Changing a nanobody against a catechol 2,3-dioxygenase-like enzyme

The target is an enzyme of the catechol 2,3-dioxygenase-like lactoylglutathione lyase family, from Actinomycetota. The site takes in helical residues, a little strand and several loops, and it mixes charged side chains with small ones such as glycine.

Target sequence: MQISNVLAGVAVSDLPRARRWYESLFGRGVDAEPMAGLVEWHTPGGVVQLVSDPERAGGSLVTLQVPDARQALTELAERDGPTVDLDDTTSDKVLFARVTDPDGNAITVVQVREGVRLSP

Starting nanobody: EVQLVESGGGLVQTGDSLRLSCAASGSTSNIQNMAWFRQAPGKQRELVARVVTGYPPYYADFAKVRFTISRDTAKQTVYLQMSSLRPEDTAVYYCAVVLSNTFYWGQGTQVTVSS

Backbone model:
């Protein structure tokens, strides 16, 4: 199997409501709408898709690696997004926070600590 | 490790009301996402309503006016109040919950609306 990209799918119950929430999370509008019921944000590391799939909504688990998790969460709160605590004590390798979307999907914002290499 | 039991279905006439109940038991302390789905004969299962802790309830368009989802946290029970029932509401109604990103489904309760 030759894989050219990885896309993370997030199942949602109501695409318009979820789109507004994720536009706040990312601080910008969607990058693409390839078909009805599916929108995307394109990042240097991959694609985040919202897909209208009520039977799977709430079961998605996505981790977003960012260079500065505290700044990202501060900007999210400034855009009237959720206020969540940054965990900077559990791991000597990462800082992280869990953000729950309107369907209950688990979105983790993670920062790898400076000088840390996450290798297999 | 979560068991769901739906009840309250039955045979009713057009215009009647019903209240469906879904009692959750087992390891219920972290349930944040509870929903009702329905499946009519020969059709795909469809979302009726969803309640997620910290957010307003979501309703499908056909349910927005006539149906109300509510939750009794002390009883670990979710309800669907259905009013002004129509023959097209005839379906098996399923309760679903999400716990630790895993979906749990009830066995369903039949609702039949005669004209």

Numbering runs sequentially along each chain, with no antibody scheme. Every structure and binding effect here is computed, not measured.

At the start, the binder's framework residues F37, R45 and L47 cover target P54 and E55. Its CDR2 loop meets target S13, D14, R17, P54 and T100 to D103, and CDR1 also reaches target D103. CDR3 lies against target E55, R56 and G59. Each mutant is compared with the working design, the best one so far, and all changes are to the binder.

1. N30G/P56D/N101G. N30 has no steady contact, P56 hydrogen-bonds through its backbone to target R17, and N101 rests on target G59. The predicted binding call is a loss. The mutant cannot be placed reliably on the target. Adding glycines and removing a proline may loosen all three CDR loops, though no single change can be blamed.

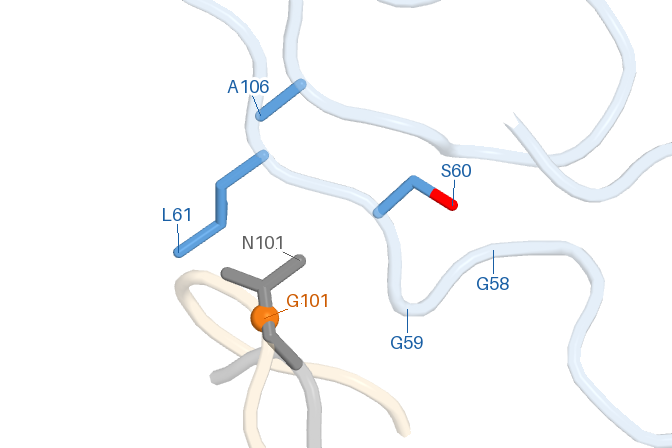
N101G near target G58, G59, S60 and L61, with the old side chain in gray, the new in orange and the target in blue. Here and below, any dashes link polar atoms that lie close in one sampled model; the text counts only contacts that most of the models share.

2. Y55H/P56S/N101Q. Y55 hydrogen-bonds to the backbone of target T100 and lies on target D101 and P102, while P56 meets target R17 and N101 target G59. This mutant is flagged as probably looser than the working design. Its position is uncertain. Histidine is shorter than tyrosine and may not span the same patch.

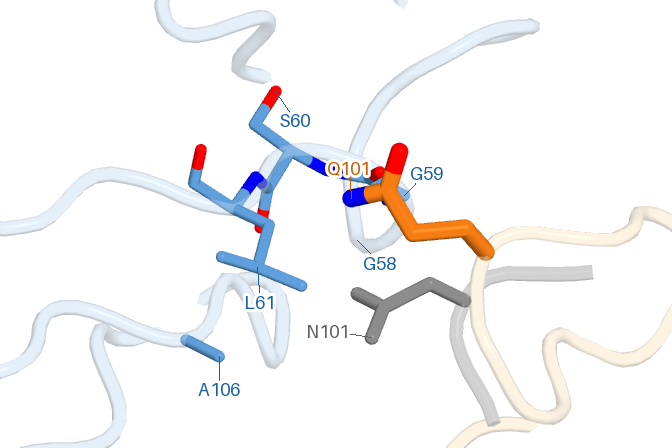
N101Q, overlaid on the earlier pose, near target G58, G59, S60 and L61.

3. Q32V. Q32, in CDR1, has no steady contact with the target. The model suggests that valine enhances recognition, and the mutant becomes the working design. V32 makes no steady contact either, so its contacts do not explain the gain. A branched side chain might help shape the loop.

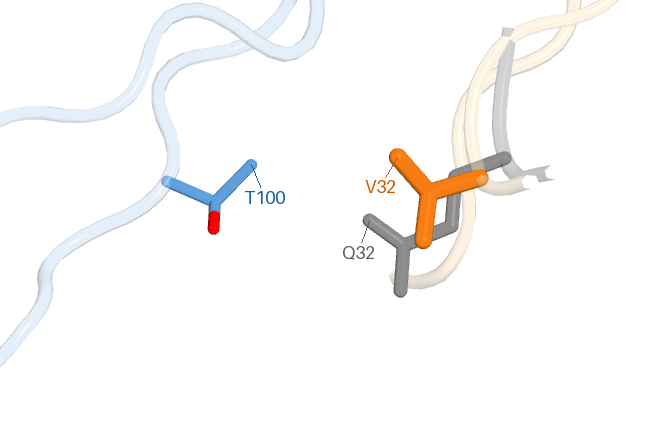
Q32V with target T100.

4. N33T/Y55R/N101T. N33 and N101 hydrogen-bond to the backbone of target D103 and S60, respectively. Y55 now bonds to target W21 as well as T100, and covers T100 to P102. The modelled interaction is greatly weakened, and no dependable pose emerges. Threonine may be too short for those backbone bonds, and arginine lacks the ring that lay against the target's proline.

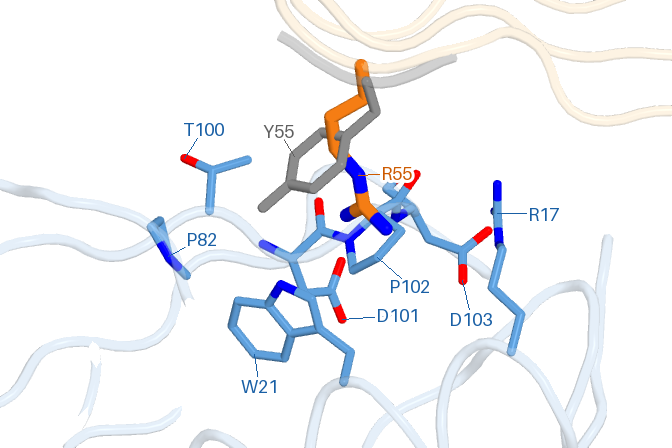
Y55R, overlaid on the earlier pose, near target R17, W21 and T100 to D103.

5. P56D/S100G/F103H. P56 by now only grazes target R17, S100 has no steady contact, and F103 lies along target E55 to G59. Swap these in and the nanobody is predicted to be a much stronger binder, so all three are carried forward.

H103 hydrogen-bonds to the backbone of target E55 and R56 while resting on R56. D56 makes a backbone bond to target R17, and G100 brushes target G58 and G59. Elsewhere, V32 meets target G104, N33 bonds to the backbone of target A57, and W105 touches target E55. Histidine plausibly suits exposed backbone because its flat ring can form hydrogen bonds that phenylalanine cannot. The credit is shared, though, and P56D was also part of the losing first mutant.

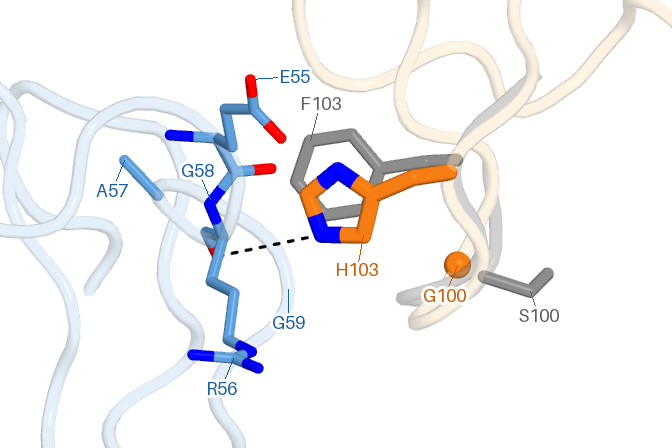
F103H and S100G beside target E55 to G59.

6. R50N/P57R/N101F. R50 hydrogen-bonds to target S13 and the backbone of P54, P57 grazes target R17, and N101 bonds to the backbone of target G59. On this prediction, the changes make binding far weaker. N50 only skims target S13 and D103, R57 finds no steady partner, and F101 lies on target G59 and L61. The recently gained contacts of V32, N33 and D56 disappear. Asparagine probably lacks arginine's reach, and the new hydrophobic contact does not appear to compensate.

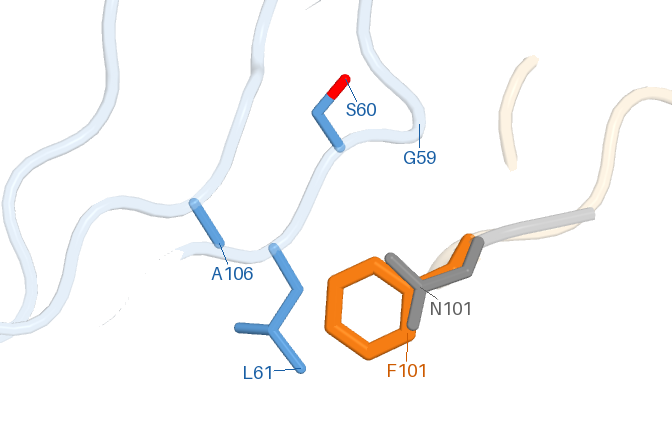
N101F near target G59, S60, L61 and A106.

7. N33F/Y55R/D56M. N33 bonds to the backbone of target A57 and D103, Y55 holds target W21 and T100 to P102, and the D56 backbone meets target R17. The computed call is a heavy loss, with no trustworthy placement. Phenylalanine cannot make asparagine's side-chain bonds, and arginine at 55 may be repelled by target R17.

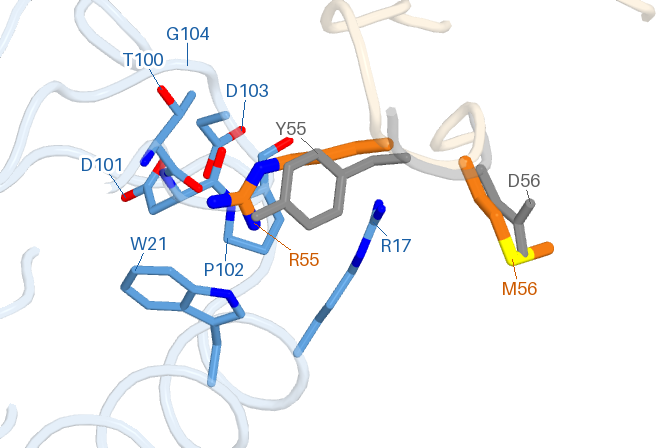
Y55R and D56M, overlaid on the earlier pose, near target R17, W21 and T100 to G104.

8. N33D/V52A/D56Y. N33 bonds to target A57 and D103, V52 sits against target P102 and D103, and D56 bonds to target R17. The mutant is flagged as probably far looser, and its pose is unresolved. Aspartate keeps asparagine's shape but cannot donate a side-chain hydrogen bond, and it brings negative charge toward target D103. Alanine may also leave a gap beside target P102.

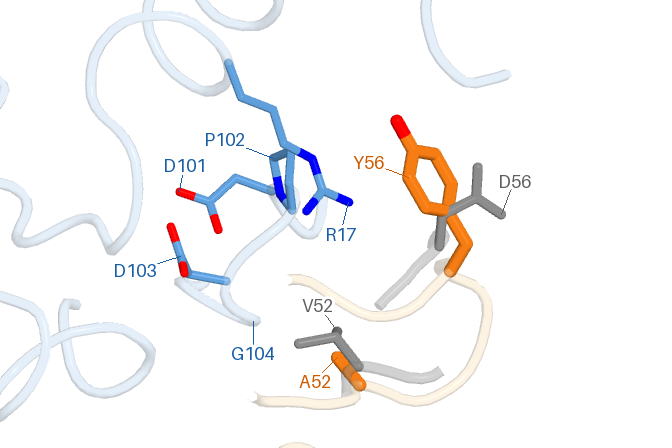
D56Y and V52A, overlaid on the earlier pose, near target R17 and D101 to G104.

9. V32Y/D56P/H103R. V32 touches target G104, D56 bonds to target R17, and H103 bonds to the backbone of target E55 and R56. The model suggests that these changes severely hinder recognition. Without a reliable pose, the cause is a guess: arginine at 103 would bring like charge toward target R56, and tyrosine may crowd position 32.

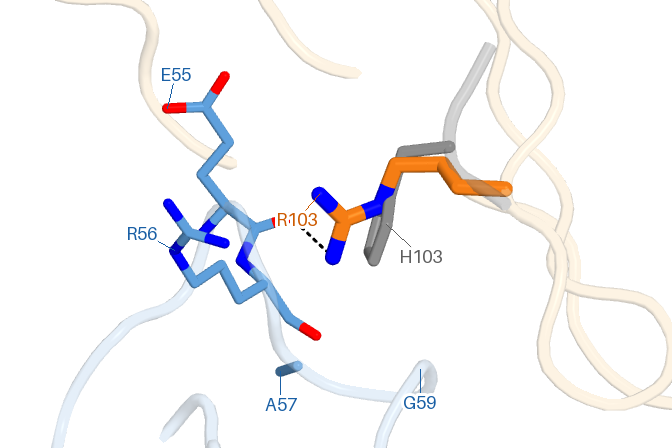
H103R near target E55, R56, A57 and G59.

10. N33D/V52R/Y55E. All three original residues contact the target's T100 to D103 stretch, with N33 also reaching target A57 and Y55 target W21. In this mutant the predicted interaction is sharply weakened, and the binder finds no settled position. Two new acids face a loop already carrying target D101 and D103, and arginine may be too large for valine's place.

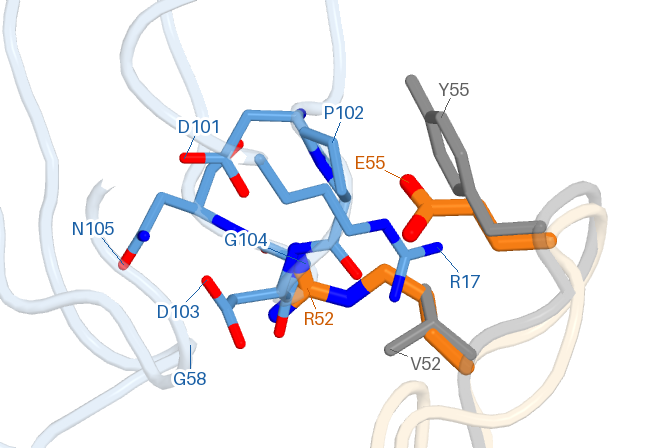
Y55E and V52R, overlaid on the earlier pose, near target R17 and D101 to N105.

11. N30G. N30 has no steady contact with the target. Swap in glycine alone and the nanobody is expected to be a weaker binder. G30 makes no steady contact either, but V32 loses its touch on target G104. A more flexible CDR1 could explain this, and might have contributed to the first mutant's loss too.

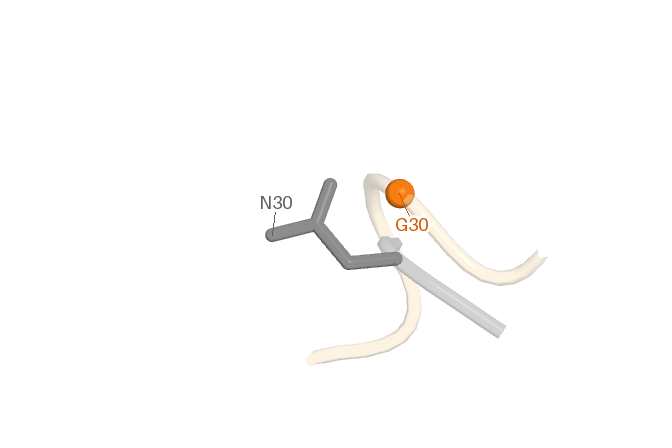
N30G, with no target residue close enough to be drawn.

12. V32N/V98I/H103F. V32 touches target G104, V98 skims target A57 to G59, and H103 bonds to the backbone of target E55 and R56. On this prediction, binding becomes much weaker. No pose is convincing. Returning to phenylalanine removes the ring's hydrogen-bonding ability, which fits a role for histidine, but the other changes could matter as much.

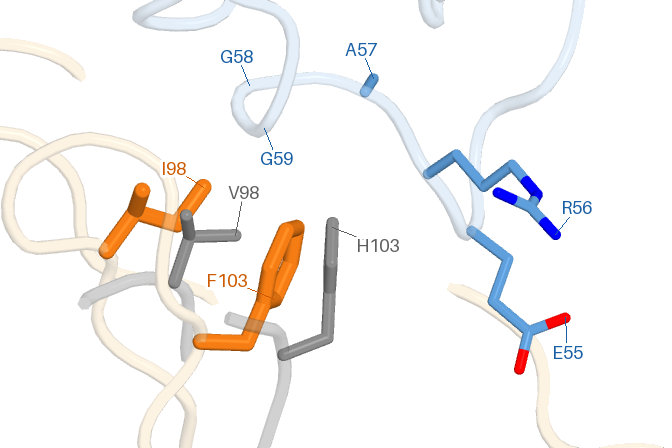
H103F and V98I beside target E55 to G59.

13. Y58R. Y58 rests against target S13 and D14. The predicted call for arginine is a large loss, and the model cannot place the mutant with confidence. A salt bridge to target D14 might look attractive, but target R17 is close by too. This lone change suggests that the patch prefers a neutral ring to a long, positive side chain.

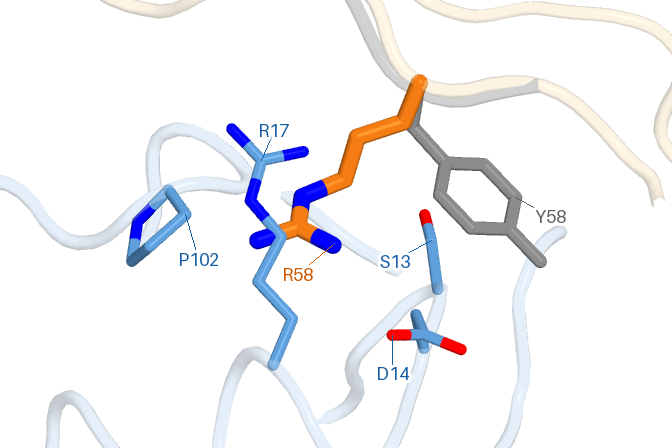
Y58R, overlaid on the earlier pose, near target S13, D14, R17 and P102.

14. P57L. P57 makes only glancing contact with target R17. Leucine is flagged as probably binding far more loosely, with no dependable pose. So faint a contact hardly explains the result. Proline restricts the backbone and may hold D56 and Y58 in position, which would also fit the loss with P57R in mutant 6.

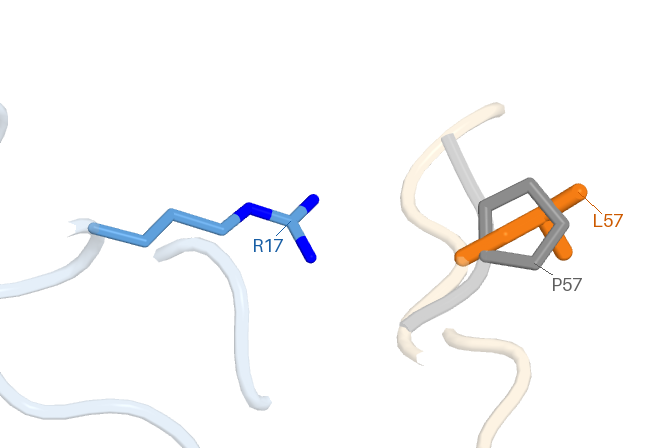
P57L, overlaid on the earlier pose, beside target R17.

15. Y58R/V98H/N101T. Y58 lies on target S13 and D14, V98 skims target A57 to G59, and N101 bonds to the backbone of target G59. The model suggests that recognition is badly hindered, and the placement is uncertain. Y58R does similar damage alone, so we learn little about the CDR3 changes except that they do not rescue it.

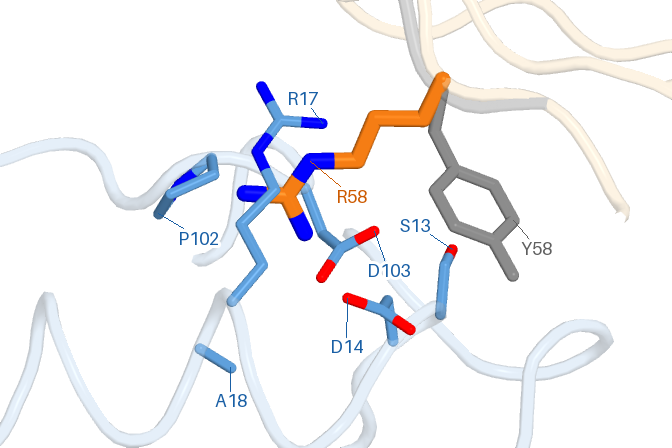
Y58R, overlaid on the earlier pose, near target S13, D14, R17 and A18.

16. N33Q/D56P/H103W. N33 bonds to the backbone of target A57 and D103, D56 to target R17, and H103 to the backbone of target E55 and R56. The computed interaction is much weakened, with no clear pose. Glutamine and tryptophan can both donate hydrogen bonds, but they are larger than the residues they replace and may miss the backbone partners.

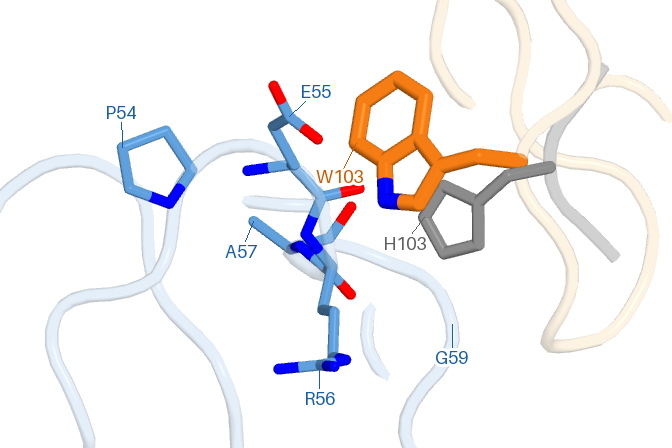
H103W, overlaid on the earlier pose, near target P54 to A57 and G59.

17. V32Q/M34Q/T53K. V32 touches target G104, while M34 and T53 have no steady contact. Swap these in and the nanobody is predicted to be a stronger binder, making this the working design. None of the new side chains holds a steady contact. H103 gains a bond to the backbone of target A57 as N33 loses its own, so the contacts leave the gain largely unexplained. The loops may be shifting indirectly. Position 32 is back to glutamine, so valine is not needed in this setting.

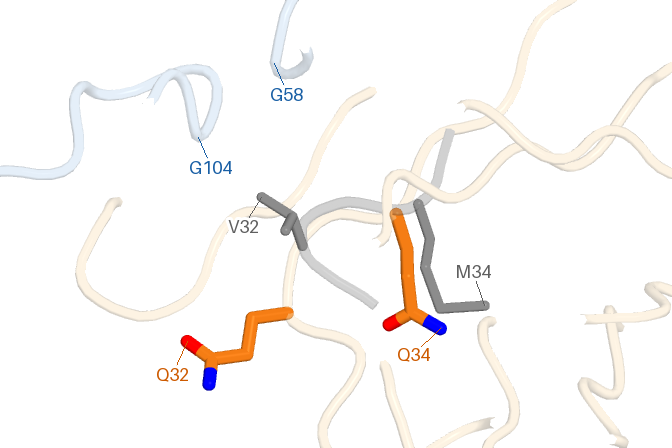
V32Q and M34Q with target G58 and G104.

18. N33K/Y55D/D56A. N33 bonds to the backbone of target D103, Y55 holds target W21 and T100 to P102, and D56 bonds to target R17. On this prediction, the changes make binding far weaker. The pose is unreliable. Lysine may be too long for asparagine's place, while aspartate at 55 gives up the ring and puts an acid near target D101.

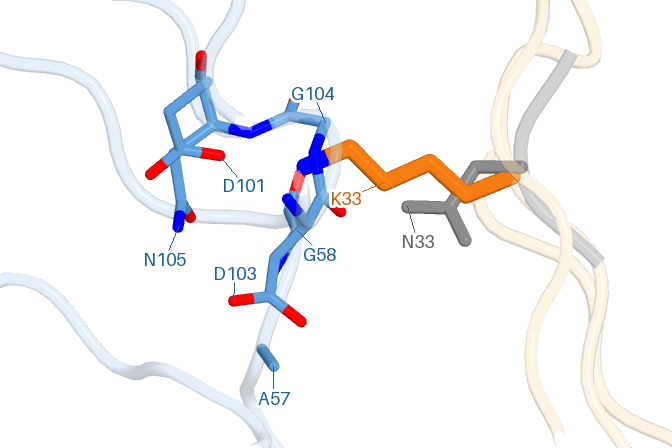
N33K, overlaid on the earlier pose, near target A57, G58, D101 and D103.

19. Y55W/Y58K/N101D. Y55 bonds to target W21 and T100. Y58 now lies on target S13, D14 and R17 and hydrogen-bonds to D14, while N101 brushes target G59 and L61. The predicted call is a large loss, without a credible pose. Tryptophan lacks tyrosine's hydroxyl, and lysine at 58 echoes the unfavorable arginine, though neither is isolated here.

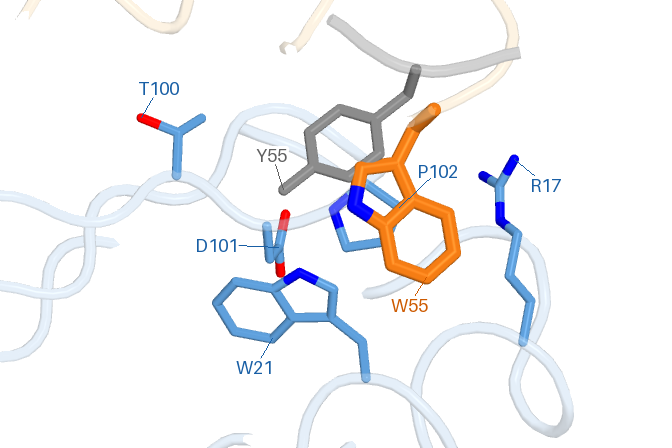
Y55W near target R17, W21 and T100 to P102.

The best design overall is mutant 17, which differs from the start by M34Q/T53K/P56D/S100G/F103H. It is predicted to bind far better than the starting nanobody, with a confidently modelled interface.

Final sequence: EVQLVESGGGLVQTGDSLRLSCAASGSTSNIQNQAWFRQAPGKQRELVARVVKGYDPYYADFAKVRFTISRDTAKQTVYLQMSSLRPEDTAVYYCAVVLGNTHYWGQGTQVTVSS

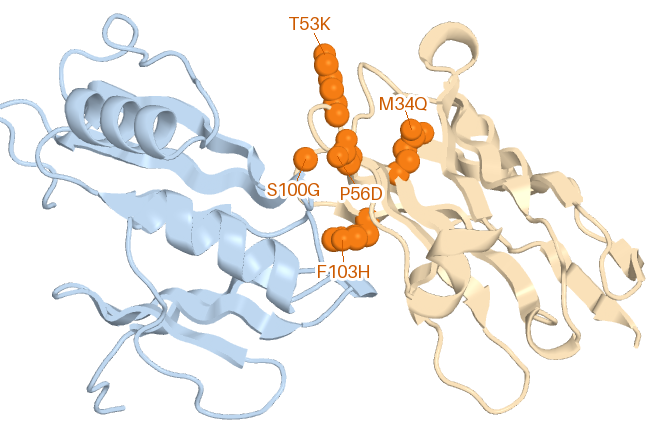
The final complex, with the target in pale blue, the binder in pale orange and side chains that differ from the start as orange spheres.

The predictions favor a binder that combines close-fitting rings with hydrogen bonds to this target's backbone. In CDR2, that means tyrosine at 55 for target W21 and T100 to P102, tyrosine at 58 for target S13, D14 and R17, and a compact valine at 52 against target P102 and D103. Binder R50 needs its reach to bond with target S13 and P54 and form a salt bridge with D103. Proline is favored at 57, next to D56 and its backbone bond to target R17.

The other loops favor modestly sized hydrogen-bond donors: asparagine at 33 for the backbone of target D103, and histidine at 103 for that of target E55 to A57. In the framework, F37, L47 and W105 cover target P54 and E55, and R45 pairs with E55, although none of these was varied.

The clearest things to avoid are arginine at 58, leucine at 57 and glycine at 30, each unfavorable on its own. The predictions also discourage replacing N33, R50, V52, Y55 or H103, especially with acids facing target D101 and D103, but that evidence comes only from combined changes.